The target was a flavin reductase (NADH) from Microbacteriaceae.

Target sequence: MTFSASGRIDDETFRLGMQSLAGAVTVLTTRDQDGHFVGITATAVCSLSAEPPSLLASINMSNSLGTTLRESRCFAVNILASAQQNVAETFAGFGGLFGSEKFTVGDWFTGTTGSPLLTGTLASFDCEVDDIVERGTHLVVFGAIVGGHIGADTGDGIHASLPLLYHKRKFATLVG

Starting binder sequence: GYRAYVYEEDDDYYVRIYDEDGNEVVYLKLEDGQFDLDEVLAKDYDDELKDLIRDVFDDLSFLEDNSYR

The predicted pose of the binder on its target:
Amino acid sequence: MTFSASGRIDDETFRLGMQSLAGAVTVLTTRDQDGHFVGITATAVCSLSAEPPSLLASINMSNSLGTTLRESRCFAVNILASAQQNVAETFAGFGGLFGSEKFTVGDWFTGTTGSPLLTGTLASFDCEVDDIVERGTHLVVFGAIVGGHIGADTGDGIHASLPLLYHKRKFATLVG
Amino acid sequence: GYRAYVYEEDDDYYVRIYDEDGNEVVYLKLEDGQFDLDEVLAKDYDDELKDLIRDVFDDLSFLEDNSYR
Repeated sequence: MTFSASGRIDDETFRLGMQSLAGAVTVLTTRDQDGHFVGITATAVCSLSAEPPSLLASINMSNSLGTTLRESRCFAVNILASAQQNVAETFAGFGGLFGSEKFTVGDWFTGTTGSPLLTGTLASFDCEVDDIVERGTHLVVFGAIVGGHIGADTGDGIHASLPLLYHKRKFATLVG
Repeated sequence: GYRAYVYEEDDDYYVRIYDEDGNEVVYLKLEDGQFDLDEVLAKDYDDELKDLIRDVFDDLSFLEDNSYR
């Protein structure tokens, strides 16, 4: 931890600044040892490398997903279209459905890893867990991408799906 | 069983949980999307209610993380 003393930025400046970093909205999903689907809405996902194809996600340790991922060793990243805000809201705790009941919203299927993949997304990546690293209050989960789908496989070619974004604590989309 | 709702009012988030008879058994105000799950679970709730609370708070990690994103 080479920069542990750098907590000098005040909380308000940090929060306001980070809120300006618009994020693509995803739903991270996996399956626990009992076969139950688990998922949460997240924005802290980015590509890592093309060789090998890989990504990473930052997951709050207060969330049980991290413990589940250590055991399941698999997960999916479902990159939401603007039309899928109801899915994002459901998996962020709104709408009155919790646990496995959240998966009644959206049309889900399982990929090669067994992780739930959502239909109609801009893209969904099916991942094996490569590594998990603890930093502060979060886990950085590294995923090797082994499969998935892209929106062109579900679209009719007439309309491109716009991304669901999160910016300044609100869901948004591109004007298009 | 129990039914839980999360809603926003005036930039604050709230959690309300109702029993089968419609009685409110949990009420929480989440300031800046922050919460203390251990304090909530210290109450003498039955196991079904505790499990639901854990599920609710799992999802609310999105609010906590996005209080600064």

All structures were computed, and the effects on binding are estimates drawn from them, with no experimental test.

## Round 1: D58F, D59N and N66H

The predicted interface with D58F, D59N and N66H, all in the binder's second helix, was likely worse than that of the starting design, the first incumbent. Asp58 had hydrogen-bonded to both the backbone and side chain of target Ser64, which a phenyl ring cannot do, and Phe58 only grazed this site. Asn59 replaced a salt bridge to target Lys102 with a hydrogen bond, while His66 lost the contacts with target Thr43 and Tyr166. Any of these losses could have contributed.

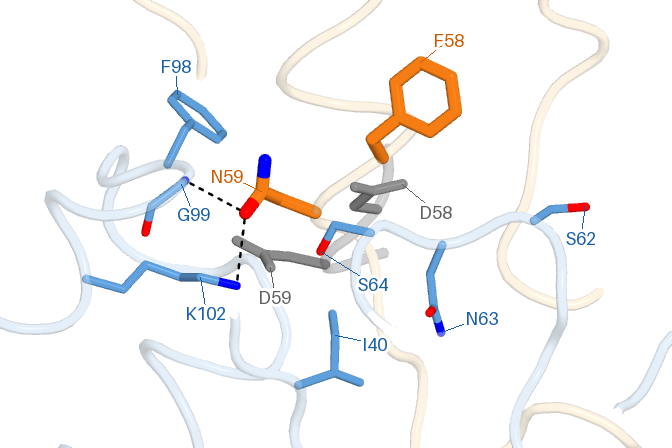
D58F and D59N near target Asn63, Ser64, Phe98 and Lys102, with old side chains in gray, new ones in orange and target residues in blue. These views use one predicted model apiece and draw its polar contacts as dashes; a bond that most other predictions lack is treated as absent in the text.

## Round 2: Y27F and D59S

Introduced into the incumbent, Y27F and D59S were predicted to improve binding, and both were carried forward. Position 27, on the binder's third strand, had no lasting target contact before or after. Ser59 gave up the salt bridge but hydrogen-bonded to target Lys102 and lay against target Phe98. A small, neutral side chain may suit this spot beside an aromatic ring, although neither edit was tested alone.

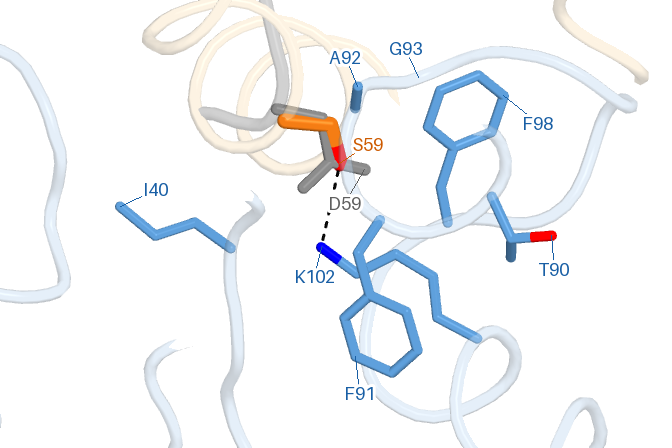
D59S with target Ala92, Gly93, Phe98 and Lys102.

## Round 3: F62Y

The binder carrying F62Y outperformed the incumbent in predicted binding and replaced it. Like the phenylalanine, this helical tyrosine nestled among target Thr41, Ala92, Tyr166 and Phe171, though it no longer touched Ala42. Its hydroxyl gained no hydrogen bond, so the improvement may have come from adjustments nearby, including a new bond from binder Glu64 to target Asn60.

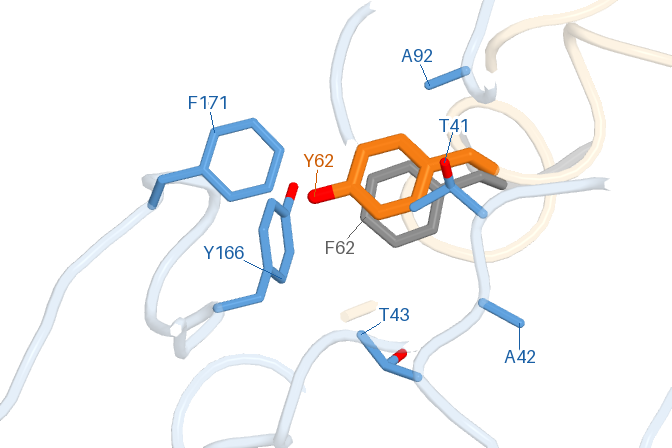
F62Y among target Thr41, Ala42, Ala92, Tyr166 and Phe171.

## Round 4: L52Q, F57Y and N66S

Modelled in complex with the target, the variant with L52Q, F57Y and N66S appeared a much weaker binder. All three helical positions loosened their contacts: Gln52 with target Phe98, Tyr57 with target Ser62, and Ser66 with target Tyr166, which it left altogether. A polar amide is generally a poorer partner for a phenyl ring than leucine, and serine has less reach than asparagine, but their separate costs were unresolved.

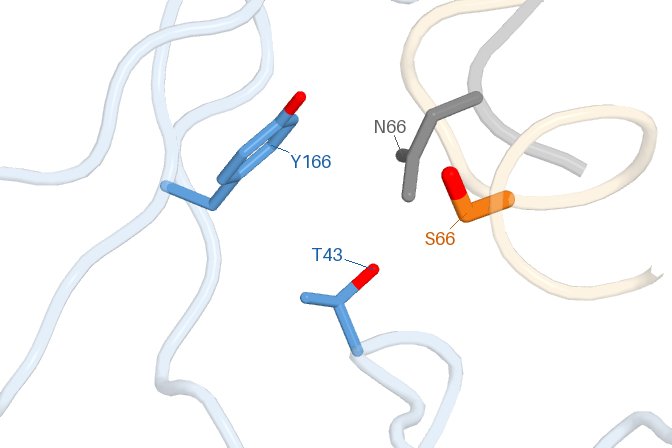
N66S beside target Thr43 and Tyr166.

## Round 5: F57H

F57H alone was a predicted loss for binding and was not kept. The smaller, more polar histidine rested against target Ser62 just as the phenylalanine had, so the contacts did not explain the decline.

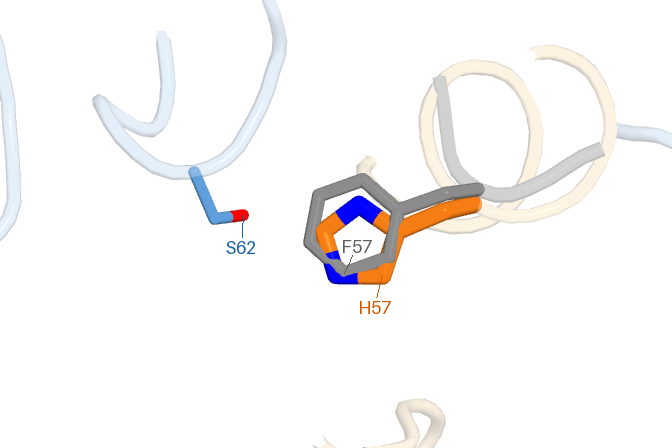
F57H next to target Ser62.

## Round 6: D58E and Y68P

With D58E and Y68P, the computed interface was likely far worse than the incumbent's. Glu58 retained the charge and most contacts of the aspartate but lost the hydrogen bond to the backbone of target Ser64. In the binder's tail, Pro68 abandoned target Phe14 and Arg15 for Arg169. The bond between binder Ser59 and target Lys102 also disappeared, suggesting a disturbance beyond the edited sites.

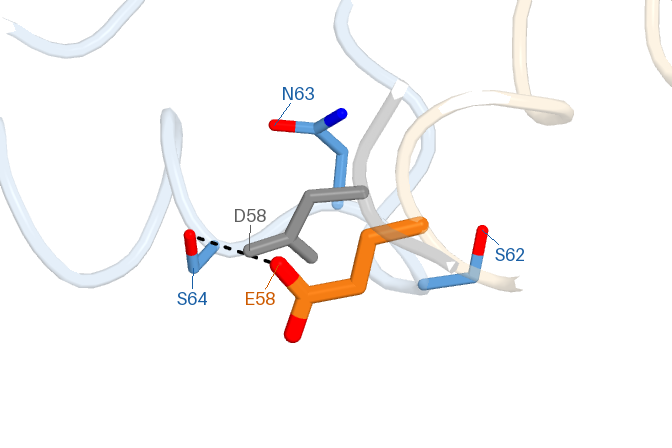
D58E with target Ser62, Asn63 and Ser64.

## Round 7: A4F, V6Y and D58Q

Together, A4F, V6Y and D58Q severely impaired predicted binding. The complex could not be modelled reliably, leaving the new contacts unknown. In the incumbent, Ala4 and Val6 of the first strand had lain against target Phe98 and Gly93/Phe94, respectively. Large rings may have crowded that surface, while Gln58 lengthened and neutralized the side chain serving target Ser64.

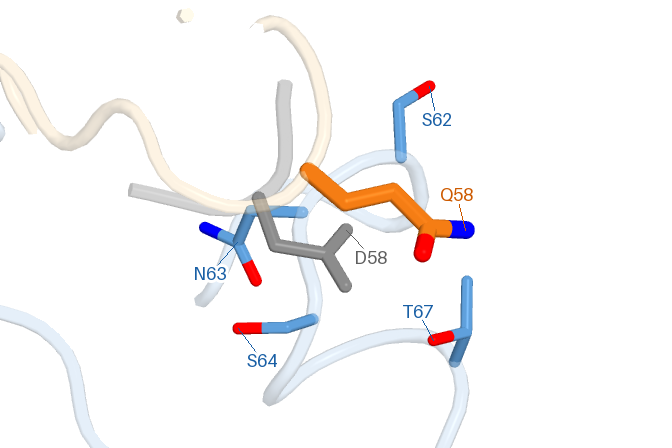
D58Q near target Ser62, Asn63, Ser64 and Thr67.

## Round 8: L52M, L60Q and Y68H

The binder bearing L52M, L60Q and Y68H fell far short of the incumbent in predicted binding. The edited residues kept their partners: Met52 met target Phe98, Gln60 still brushed target Ala92, and His68 stayed on target Phe14 and Arg15. Contacts with target Gly96 and Gly99 were lost elsewhere, as was a backbone bond to Arg15. Replacing two helical leucines may have unsettled the binder's own packing, but the cause remained uncertain.

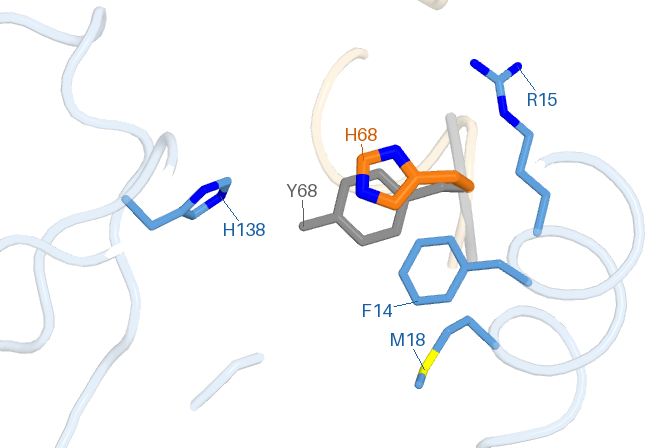
Y68H beside target Phe14, Arg15, Met18 and His138.

## Round 9: D32Q, S59N and S61Y

The variant combining D32Q, S59N and S61Y seemed a far weaker binder in the models. No dependable binding arrangement emerged. Gln32 removed the charge with which a binder loop had paired with target Arg15. The other edits enlarged two helical serines that had hydrogen-bonded to target Lys102 and Asn63, possibly beyond the space available.

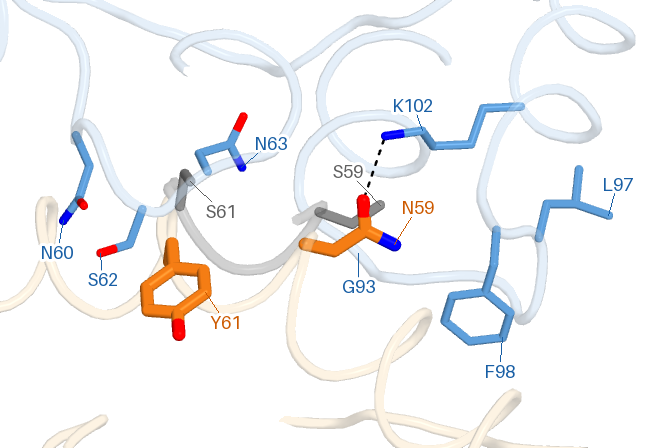
S59N and S61Y near target Asn60, Asn63, Phe98 and Lys102.

## Round 10: I53L, F57H and Y62F

I53L, F57H and Y62F together were a predicted gain for binding, and this variant became the incumbent. Leu53, like the isoleucine, made no persistent target contact. His57 and Phe62 kept their predecessors' partners, while binder Glu64 gained a hydrogen bond to target Ser62. Since F57H alone had been unfavorable and Y62F undid an earlier gain, Leu53 may have repositioned the helix, or the edits may have depended on one another.

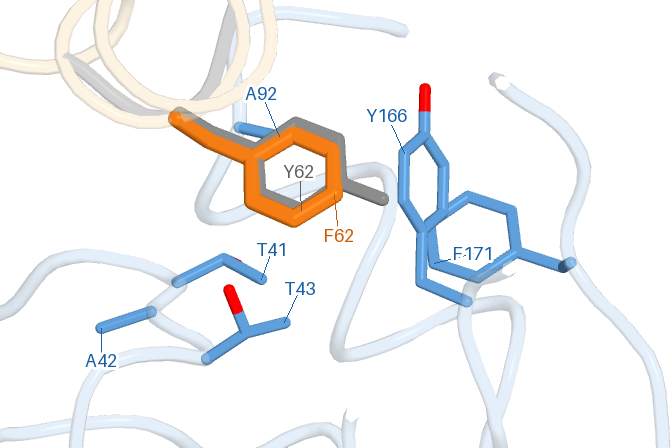
Y62F among target Thr41, Ala92, Tyr166 and Phe171.

## Round 11: D32E and Y68D

The modelled interface with D32E and Y68D was likely about equal to that of the incumbent, which was retained. Glu32 lost the salt bridge to target Arg15. Asp68 gave up the tyrosine's packing against target Phe14, Arg15 and Met18, keeping only a glancing contact with the arginine. Either these interactions were dispensable, or the new negative charge near Arg15 offset their loss.

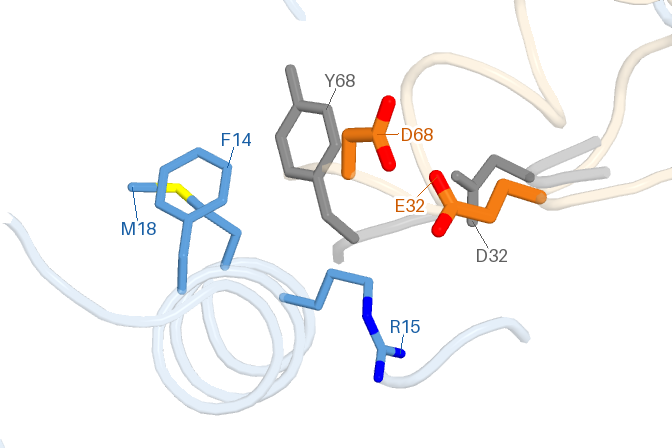
D32E and Y68D near target Phe14, Arg15 and Met18.

## Round 12: D58S, F62Y and R69L

Placed in the incumbent, D58S, F62Y and R69L were expected to weaken binding sharply. The models gave no trustworthy complex. Tyrosine had already been accommodated at binder position 62, making the other edits likelier causes. Ser58 lacked the carboxylate that had engaged target Ser64, and the terminal Leu69 could not reproduce the arginine side chain's hydrogen-bonding capacity near target Thr43.

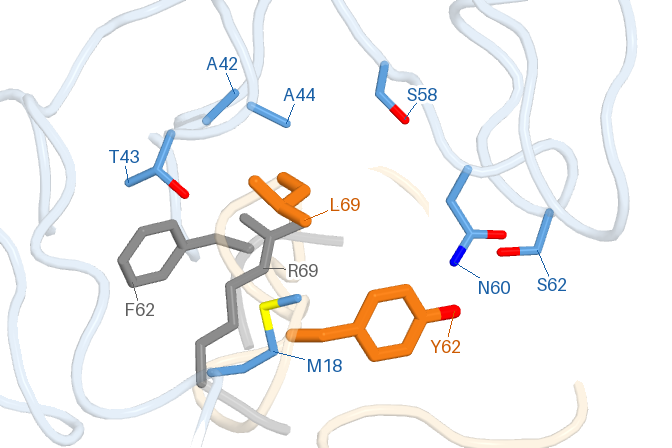
F62Y and R69L, laid onto the incumbent's pose, near target Met18, Ala42, Thr43 and Ala44.

## Round 13: D58E

Carrying D58E alone, the binder greatly underperformed the incumbent in predicted binding. Glu58 again lost the bond to the backbone of target Ser64 and no longer packed against target Asn63. Binder His57 also left target Ser62, and binder Ser59 lost its bond to target Lys102. With charge unchanged, one extra methylene apparently sufficed to misplace the carboxylate and disturb its helical neighbors.

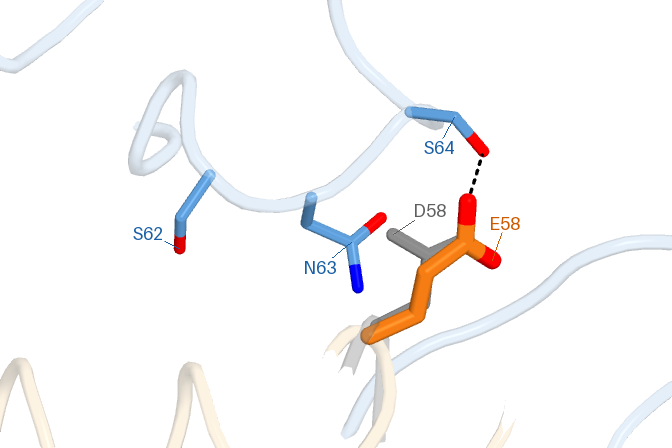
D58E alongside target Ser62, Asn63 and Ser64.

## Round 14: A4Q, L63Y and Y68Q

In the modelled complex, the variant with A4Q, L63Y and Y68Q looked a much weaker binder. Gln4 left target Phe98 for Gly96 and a hydrogen bond to the Gly93 backbone. Tyr63 kept target Phe94 and added Ala92, whereas Gln68 only skimmed target Phe14 and Arg15. Binder Asp55 gained a salt bridge to target Lys102 as binder Asp32 lost its own to Arg15. The new polar contacts evidently did not compensate for what was disrupted.

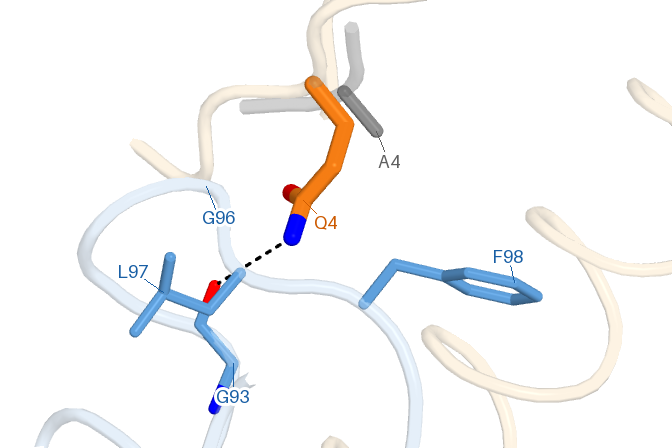
A4Q beside target Gly93, Gly96 and Phe98.

## Round 15: A4S and Y68F

A4S with Y68F was a large predicted loss for binding and was discarded. Ser4 still touched target Phe98, and Phe68 kept target Phe14 and Arg15 while exchanging Met18 for His138. A hydroxyl may be unwelcome against the Phe98 ring, but such modest contact changes did not account for the size of the loss.

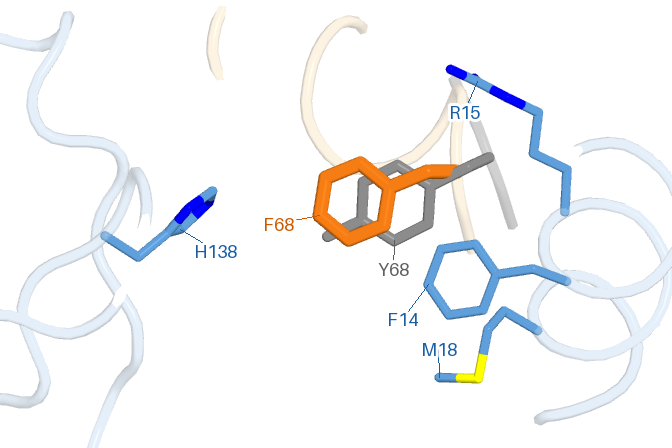
Y68F with target Phe14, Arg15, Met18 and His138.

## The final design and the target's preferences

The best design came from round 10 and differed from the start by Y27F, I53L, F57H and D59S. Its interface was modelled confidently, and its predicted binding was far better than the starting design's.

Final binder sequence: GYRAYVYEEDDDYYVRIYDEDGNEVVFLKLEDGQFDLDEVLAKDYDDELKDLLRDVHDSLSFLEDNSYR

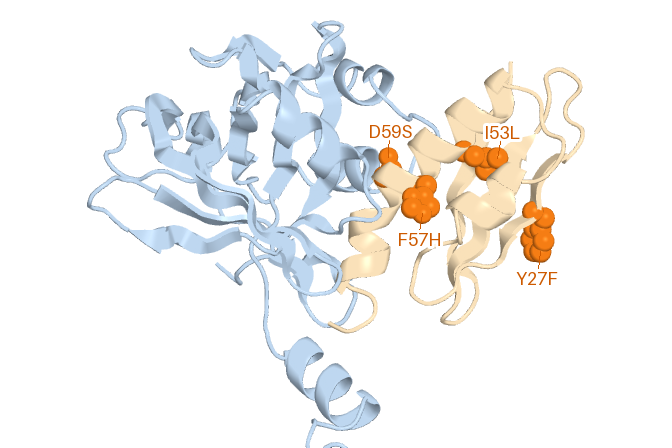
The whole final complex, with the target pale blue, the binder pale orange and side chains that differ from the start as orange spheres.

The predictions most clearly favored aspartate at binder position 58, bonded to target Asn63 and Ser64. Every variant replacing it fared worse, including glutamate alone. They also favored an aromatic ring at position 62, either phenylalanine or tyrosine, among target Thr41, Ala92, Tyr166 and Phe171.

The remaining preferences rested mainly on combined edits. The target's Gly93 to Phe98 loop was best served by aliphatic binder residues: Ala4, Val6, Leu52 and Leu63, alongside the untested Val56. Small hydrogen-bonding serines suited positions 59 and 61, facing target Lys102 and Asn63, while Asn66 and Arg69 supplied contacts with target Tyr166 and Thr43. Binder position 57 depended on context, and Tyr68 was not indispensable, although four of its five replacements occurred in much poorer variants.

Overall, the predictions argued against changing Asp58, enlarging the two serines, or placing bulky or polar side chains at the aliphatic positions facing target Phe94 and Phe98.